# Side-chain substitutions in a minibinder for glycine cleavage system H protein

The starting design is a 63-residue helical minibinder that sets two helices against a crustacean glycine cleavage system H protein.

Target sequence: MTHNLVCVRRIFASIIQTKSLGRLQEQRRSFTASSFLAARLFTPKHEWVDIDGKIGTVGISDHAQQSLGDIVYCQLPNAGQELSQSGECGALESVKAASEVYSPVSGKVIEKNSACEDSPGLINTSCYGEGWLFKIELAKPEETKELMSEEKYLEFLATQE

Starting binder sequence: DEDIERLVKILLKLKKKYKKYKDEGDKKAAKKIIKRIKRVKEILKKYMREKGLKNKYDKYLKL

Predicted structure:
């Protein structure tokens, strides 16, 4: 019986953790720190949401787009569609795989990013910027408490390896 | 090689769908398929360039 499982990913997680912490530590505290912490919240299925007031912008993480590879097609929820937290609302198809998109929060879709439907490669090149998927008006703002901070998400990724 | 073959299969499947929707008069669906074909061709060109392949798959880019 041979069980030599050496899962030594602490170095990778340490580098990620230090980089995030170093950035926060260099900020001198002022009221602008909250806009500096307009940070994405993450799901275990690798979606992110960036909340500004009642409006959330939703996309997939860099880990997710790297895992999929070149994306050839995406189907996004339409404006007016009502979504439930963790409900399937769209799909991404790559050369190697297809993946469902799950909404991180409950609400009504305000807008889909038609640029991604026209040019799905935006998701690969700018998943946190121009490659956002849709915007949603939150029906249940308290649901954001169940989501991971970016630091917690990076720790989560480290344990998945 | 395997990725290129998958892309060619996707492209051929999309071209079949395009012909079907055109024959049915579904202009909206046909237009969506053209956009998908365009994206698949872009990726196919990229992979062919990376692997230094020529002519074997060029015919699929002309369609």
């Amino acid at each position: 019986m041979t069980h030599n499982l050496v899962c030594v990913r602490r170095i990778f997680a340490s580098i990620i953790q230090t980089k995030s912490l170093g950035r926060l530590q260099e900020q001198r505290r002022s009221f602008t720190a909250s806009s500096f912490l307009a940070a994405r919240l993450f799901t275990p299925k690798h979606e992110w949401v960036d909340i500004d007031g009642k409006i959330g912008t939703v996309g997939i993480s860099d880990h997710a787009q790297q895992s999929l590879g070149d994306i050839v097609y995406c189907q996004l929820p339409n404006a007016g569609q009502e979504l439930s937290q963790s409900g399937e609302c769209g799909a991404l198809e790559s050369v190697k795989a297809a993946s469902e998109v799950y909404s991180p929060v409950s609400g009504k879709v305000i807008e889909k990013n038609s640029a991604c439907e026209d040019s799905p490669g935006l998701i690969n090149t700018s998943c946190y910027g121009e490659g956002w998927l849709f915007k949603i008006e939150l029906a249940k703002p308290e649901e954001t408490k169940e989501l991971m901070s970016e630091e917690k998400y990076l720790e989560f990724l480290a344990t998945q390896e | 090689d395997e990725d290129i073959e998958r892309l060619v299969k996707i492209l051929l499947k999309l071209k079949k769908k395009y012909k079907k929707y055109k024959d049915e008069g579904d202009k909206k669906a046909a237009k969506k398929i053209i956009k998908r074909i365009k994206r698949v061709k872009e990726i196919l060109k990229k992979y062919m360039r990376e692997k230094g392949l020529k002519n074997k798959y060029d015919k699929y880019l002309k369609l």

On the binder's first helix, Asp3 and Leu7 rest against target Val95. On the second, Arg39, Val40 and Ile43 gather around target Val72, while Lys35, Arg36 and Lys46 form salt bridges with target Asp118, Glu93 and Asp70, respectively. Binder Tyr47 spans target Asp70 and Val95.

All structures and binding outcomes here are computed predictions, and none has been measured. Each variant is compared with the parent sequence, the best design up to that point.

## Arginine 36 to glutamine and arginine 39 to tyrosine

Changing arginine 36 to glutamine and arginine 39 to tyrosine greatly improves predicted binding. Gln36 still lies against target Tyr73 but gives up the salt bridge to Glu93. Arg39 touched target Val72 and hydrogen-bonded to the Ile71 backbone. Tyr39 keeps Val72, extends across Ser119 and Pro120, and hydrogen-bonds to the Gly121 backbone.

Elsewhere, binder Arg6 engages target Glu93, Ser94 and Lys96, while binder Lys35 loses its salt bridge and Ile43 leaves target Asp70. An aromatic ring plausibly suits the nonpolar valine and proline, although the two substitutions cannot be credited separately. Both are carried forward.

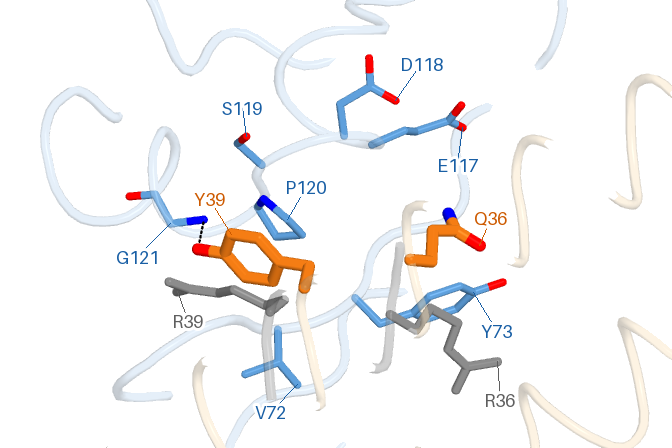
Arginine 39 to tyrosine and arginine 36 to glutamine near target Val72, Tyr73 and Glu117 through Gly121, with old side chains gray, new ones orange and target residues blue. The close-ups each come from a single predicted structure, whose polar contacts are dashed; the discussion ignores those that don't recur across predictions.

## Tyrosine 39 to lysine

Taking tyrosine 39 to lysine gives a much poorer predicted binder. The model no longer places the binder reliably, so new contacts cannot be read. A slender, flexible lysine probably cannot replace the ring's broad contact with target Val72, Ser119 and Pro120. Tyr39 stays.

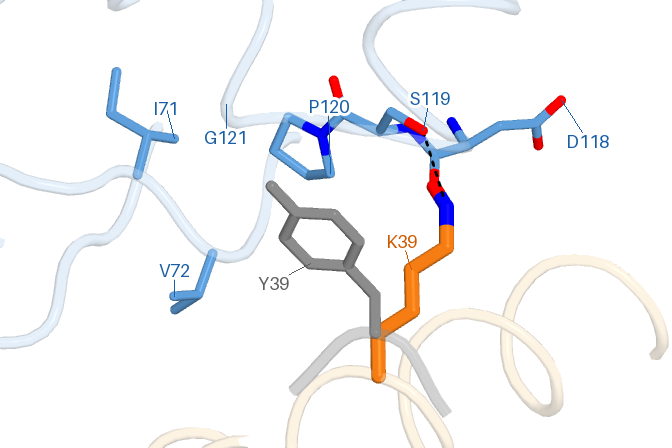
Tyrosine 39 to lysine beside target Ile71, Val72 and Asp118 through Gly121.

## Lysine 13 to arginine and isoleucine 33 to lysine

Together, lysine 13 to arginine and isoleucine 33 to lysine are expected to help binding. Arg13, on the first helix, preserves the salt bridge to target Glu93, and its guanidinium group may offer better pairing geometry. Lys33, on the second, grazes target Tyr73 where isoleucine had no lasting contact.

Binder Lys35 regains target Asp118, but Arg6 loses its bridge to Glu93 and Lys17 its hydrogen bond to Tyr73. These exchanges leave the source of the gain unclear. Both substitutions join the parent sequence.

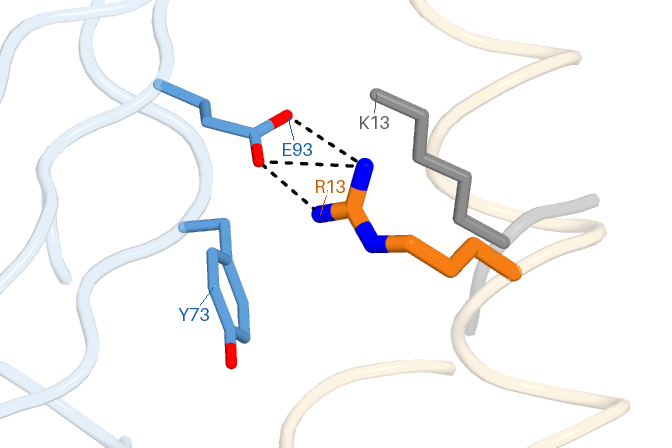
Lysine 13 to arginine with target Tyr73 and Glu93.

## Leucine 7 to tyrosine

Substituting leucine 7 to tyrosine is predicted to be strongly deleterious. Leu7 fits against both target Val72 and Val95, whereas the variant has no dependable bound arrangement. The larger, rigid ring and its polar hydroxyl may not fit this nonpolar space. Leucine is kept.

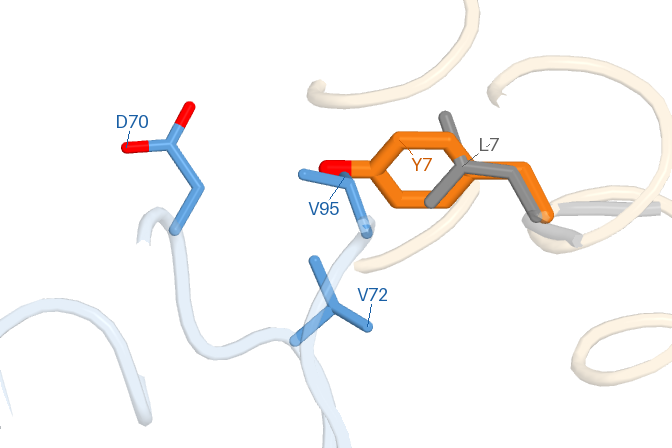
Leucine 7 to tyrosine near target Asp70, Val72 and Val95, with the variant overlaid on the earlier design's pose.

## Aspartate 3 to leucine and isoleucine 10 to valine

With aspartate 3 to leucine and isoleucine 10 to valine, predicted binding falls sharply. Leu3 makes fuller contact with target Val95 than aspartate did. Ile10 lightly brushed target Val72, Tyr73, Glu93 and Ser94, while the shorter Val10 settles against Val72 alone. Binder Gln36 also loses Tyr73.

Narrower coverage of the target, or removal of a negative charge that suits the start of a helix, could be responsible. Neither substitution is retained.

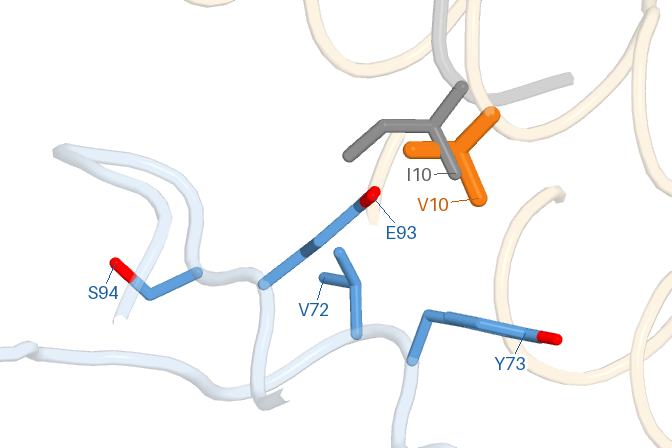
Isoleucine 10 to valine with target Val72, Tyr73, Glu93 and Ser94.

## Arginine 6 to tryptophan and tyrosine 47 to asparagine

The variant combining arginine 6 to tryptophan and tyrosine 47 to asparagine scores far below the parent sequence in predicted binding. Arg6 lay along the target loop from Val95 to Ala97, and Tyr47 touched Val95 while hydrogen-bonding to Asp70. The variant's placement is uncertain. Tryptophan may be too bulky to follow the loop, and asparagine too short to span tyrosine's partners. Both are discarded.

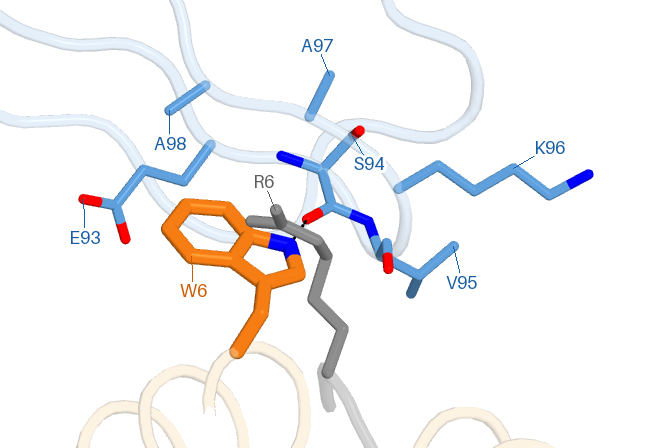
Arginine 6 to tryptophan beside target Glu93 through Ala98.

## Leucine 7 to glycine and lysine 46 to tyrosine

Pairing leucine 7 to glycine with lysine 46 to tyrosine is expected to hurt binding severely. No trustworthy complex emerges. Glycine removes the side chain that met target Val72 and Val95 and tends to destabilize helices, while tyrosine cannot reproduce lysine's salt bridge to target Asp70. Either could account for the loss, and the parent sequence stands.

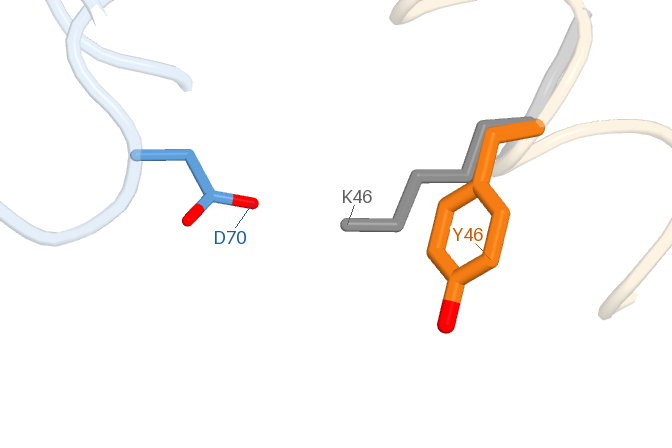
Lysine 46 to tyrosine near target Asp70, with the variant overlaid on the earlier design's pose.

## Aspartate 3 to glutamate

Lengthening aspartate 3 to glutamate yields a better predicted binder. Asp3 only skimmed target Val95, and Glu3 rests against it. The extra methylene probably supplies reach while preserving the negative charge. Leucine also reached Val95, in a poorer variant with a second substitution, so that contact alone does not guarantee a gain. Glu3 is carried forward.

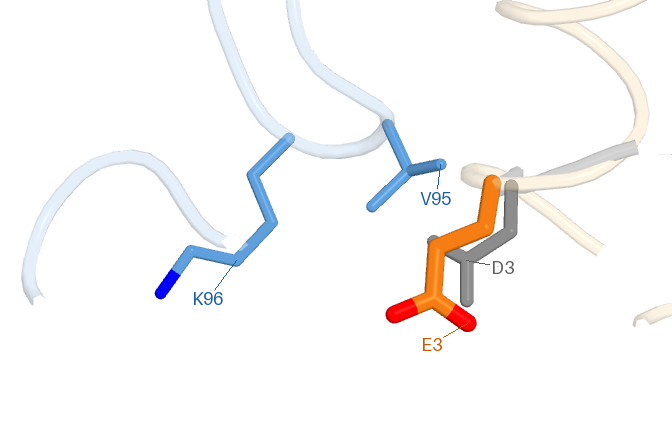
Aspartate 3 to glutamate with target Val95 and Lys96.

## Tyrosine 47 to phenylalanine

Predicted binding is reduced by tyrosine 47 to phenylalanine. The ring still meets target Val95, but its contact with Asp70 disappears along with the hydrogen bond. Neighboring binder Lys46 loses its salt bridge to Asp70 too, suggesting that the hydroxyl helps hold this end of the second helix against the target loop. Tyr47 remains.

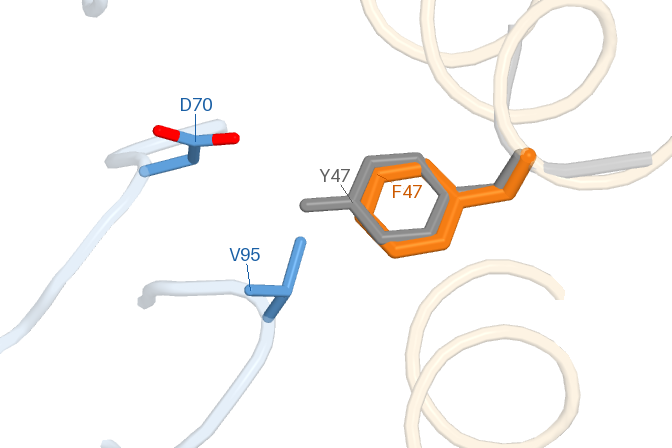
Tyrosine 47 to phenylalanine near target Asp70 and Val95, with the old binder overlaid on the new pose.

## Methionine 48 to glutamine and lysine 51 to arginine

Methionine 48 to glutamine with lysine 51 to arginine leaves predicted binding essentially unchanged. Both positions lie late in the second helix and make no persistent target contact before or after, which probably explains the tolerance. Neither is adopted.

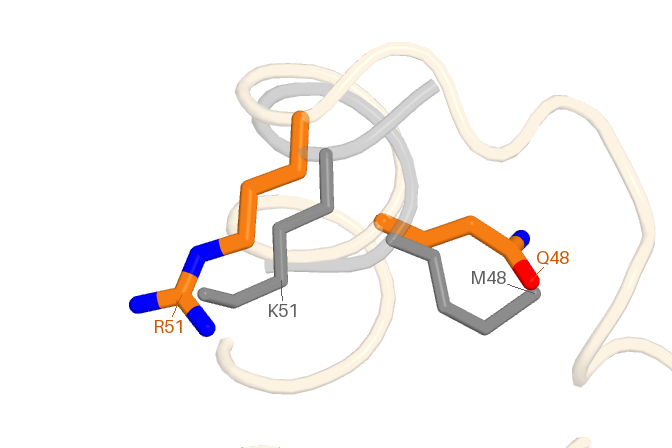
Methionine 48 to glutamine and lysine 51 to arginine, with no target residue near enough to draw.

## Lysine 45 to arginine and leucine 53 to alanine

The combination of lysine 45 to arginine and leucine 53 to alanine is predicted to be neutral. Position 45 is on the second helix and position 53 in the following loop, and neither engages the target in either form. The parent sequence is kept.

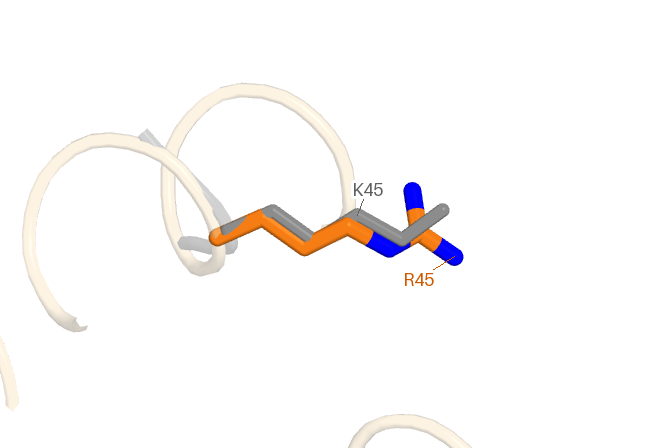
Lysine 45 to arginine, with no target residue close enough to show.

## Glutamine 36 to arginine and isoleucine 43 to valine

Introducing glutamine 36 to arginine and isoleucine 43 to valine reduces predicted binding substantially. Arg36 keeps target Tyr73 and adds a salt bridge to Glu117, while binder Lys32 loses its packing against that glutamate. Val43 touches target Val72, as isoleucine did. Arginine may be displacing Lys32 instead of adding support, though the contacts hardly explain so large a drop. Both substitutions are dropped.

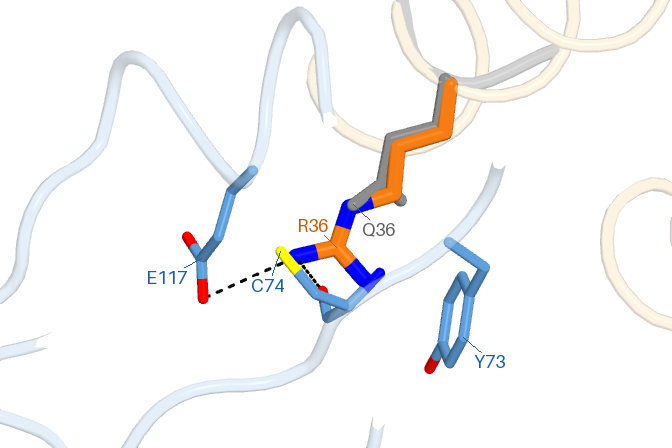
Glutamine 36 to arginine with target Tyr73, Cys74 and Glu117.

## Valine 40 to alanine and lysine 46 to arginine

Making valine 40 to alanine alongside lysine 46 to arginine has little effect on predicted binding. Position 40 stays in marginal contact with target Val72, and Arg46 maintains the salt bridge to Asp70. Binder Ile10 gains packing against Val72 as Ile43 loses it, perhaps an even exchange. The variant is not adopted.

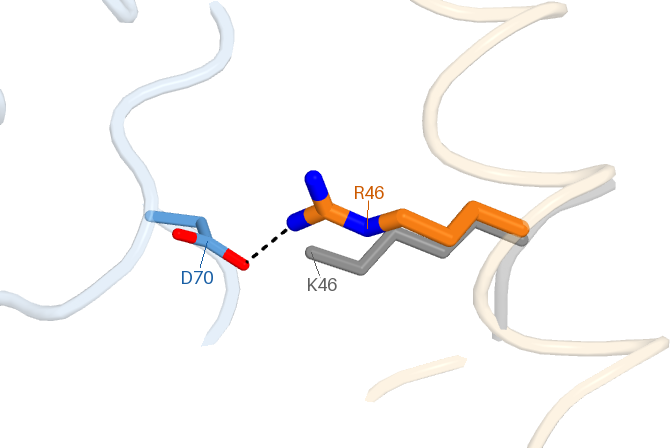
Lysine 46 to arginine with target Asp70.

## Tyrosine 39 to phenylalanine and tyrosine 47 to phenylalanine

The double substitution of tyrosine 39 to phenylalanine and tyrosine 47 to phenylalanine makes a far poorer predicted binder. Both rings survive, but the hydroxyls that could hydrogen-bond to target Gly121 and Asp70 are gone, and the binder's position becomes uncertain. Phe47 alone cost less, which suggests that the Tyr39 hydroxyl also matters. Both tyrosines stay.

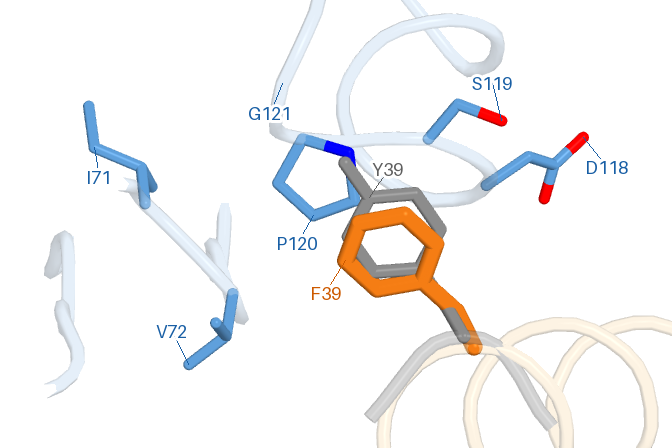
Tyrosine 39 to phenylalanine beside target Ile71, Val72 and Asp118 through Gly121.

## Isoleucine 43 to valine

On its own, isoleucine 43 to valine scores about level with the parent sequence in predicted binding. Either branched side chain reaches target Val72. This points to Arg36, alone or in combination, as the likely cause of the earlier paired loss. Ile43 is retained.

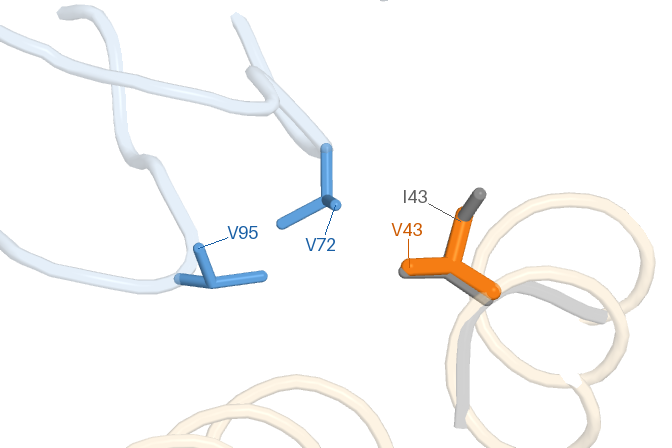
Isoleucine 43 to valine with target Val72 and Val95.

## Lysine 51 to arginine

Tested alone, lysine 51 to arginine is predicted to be neutral. The charge is conserved, and neither side chain holds a contact with the target. The parent sequence is unaltered.

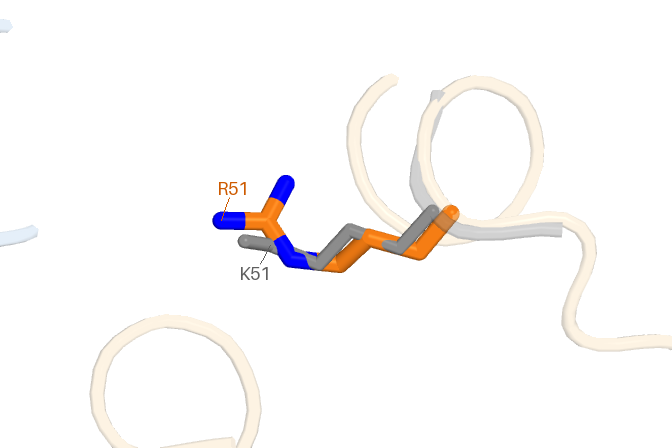
Lysine 51 to arginine, with no target residue within drawing range.

## What the predictions favor against this target

The best design carries Glu3, Arg13, Lys33, Gln36 and Tyr39. Its predicted binding is far above that of the starting design, and its interface is modelled with confidence.

Final binder sequence: DEEIERLVKILLRLKKKYKKYKDEGDKKAAKKKIKQIKYVKEILKKYMREKGLKNKYDKYLKL

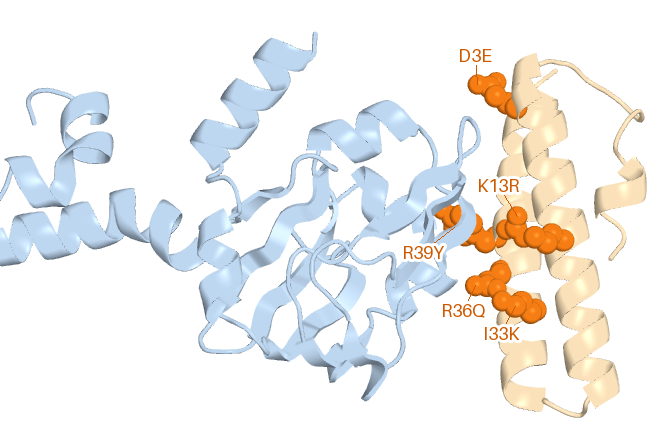
The final complex, with the target pale blue, the binder pale orange and side chains that differ from the start as orange spheres.

The predictions favor well-fitted aliphatic side chains over target Val72 and Val95: leucine at binder position 7, and isoleucine or valine at 43. They favor tyrosines at 39 and 47, apparently because each combines ring packing with a hydrogen bond, to the target's Gly121 backbone and Asp70, respectively. Binder Glu3 reaches Val95, Arg6 follows the Val95 to Ala97 loop, and Leu14 and Gln36 meet Tyr73.

Around this center, positive side chains at binder positions 13, 32, 35 and 46 pair with target Glu93, Glu117, Asp118 and Asp70, respectively. Positions 45, 48, 51 and 53 tolerate the substitutions tried without any predicted gain.

The predictions argue against enlarging Leu7 to tyrosine, replacing Tyr39 with lysine or stripping the tyrosine hydroxyls. From paired substitutions only, they also discourage glycine at 7, tryptophan at 6 and arginine at 36, even though that arginine forms a new salt bridge.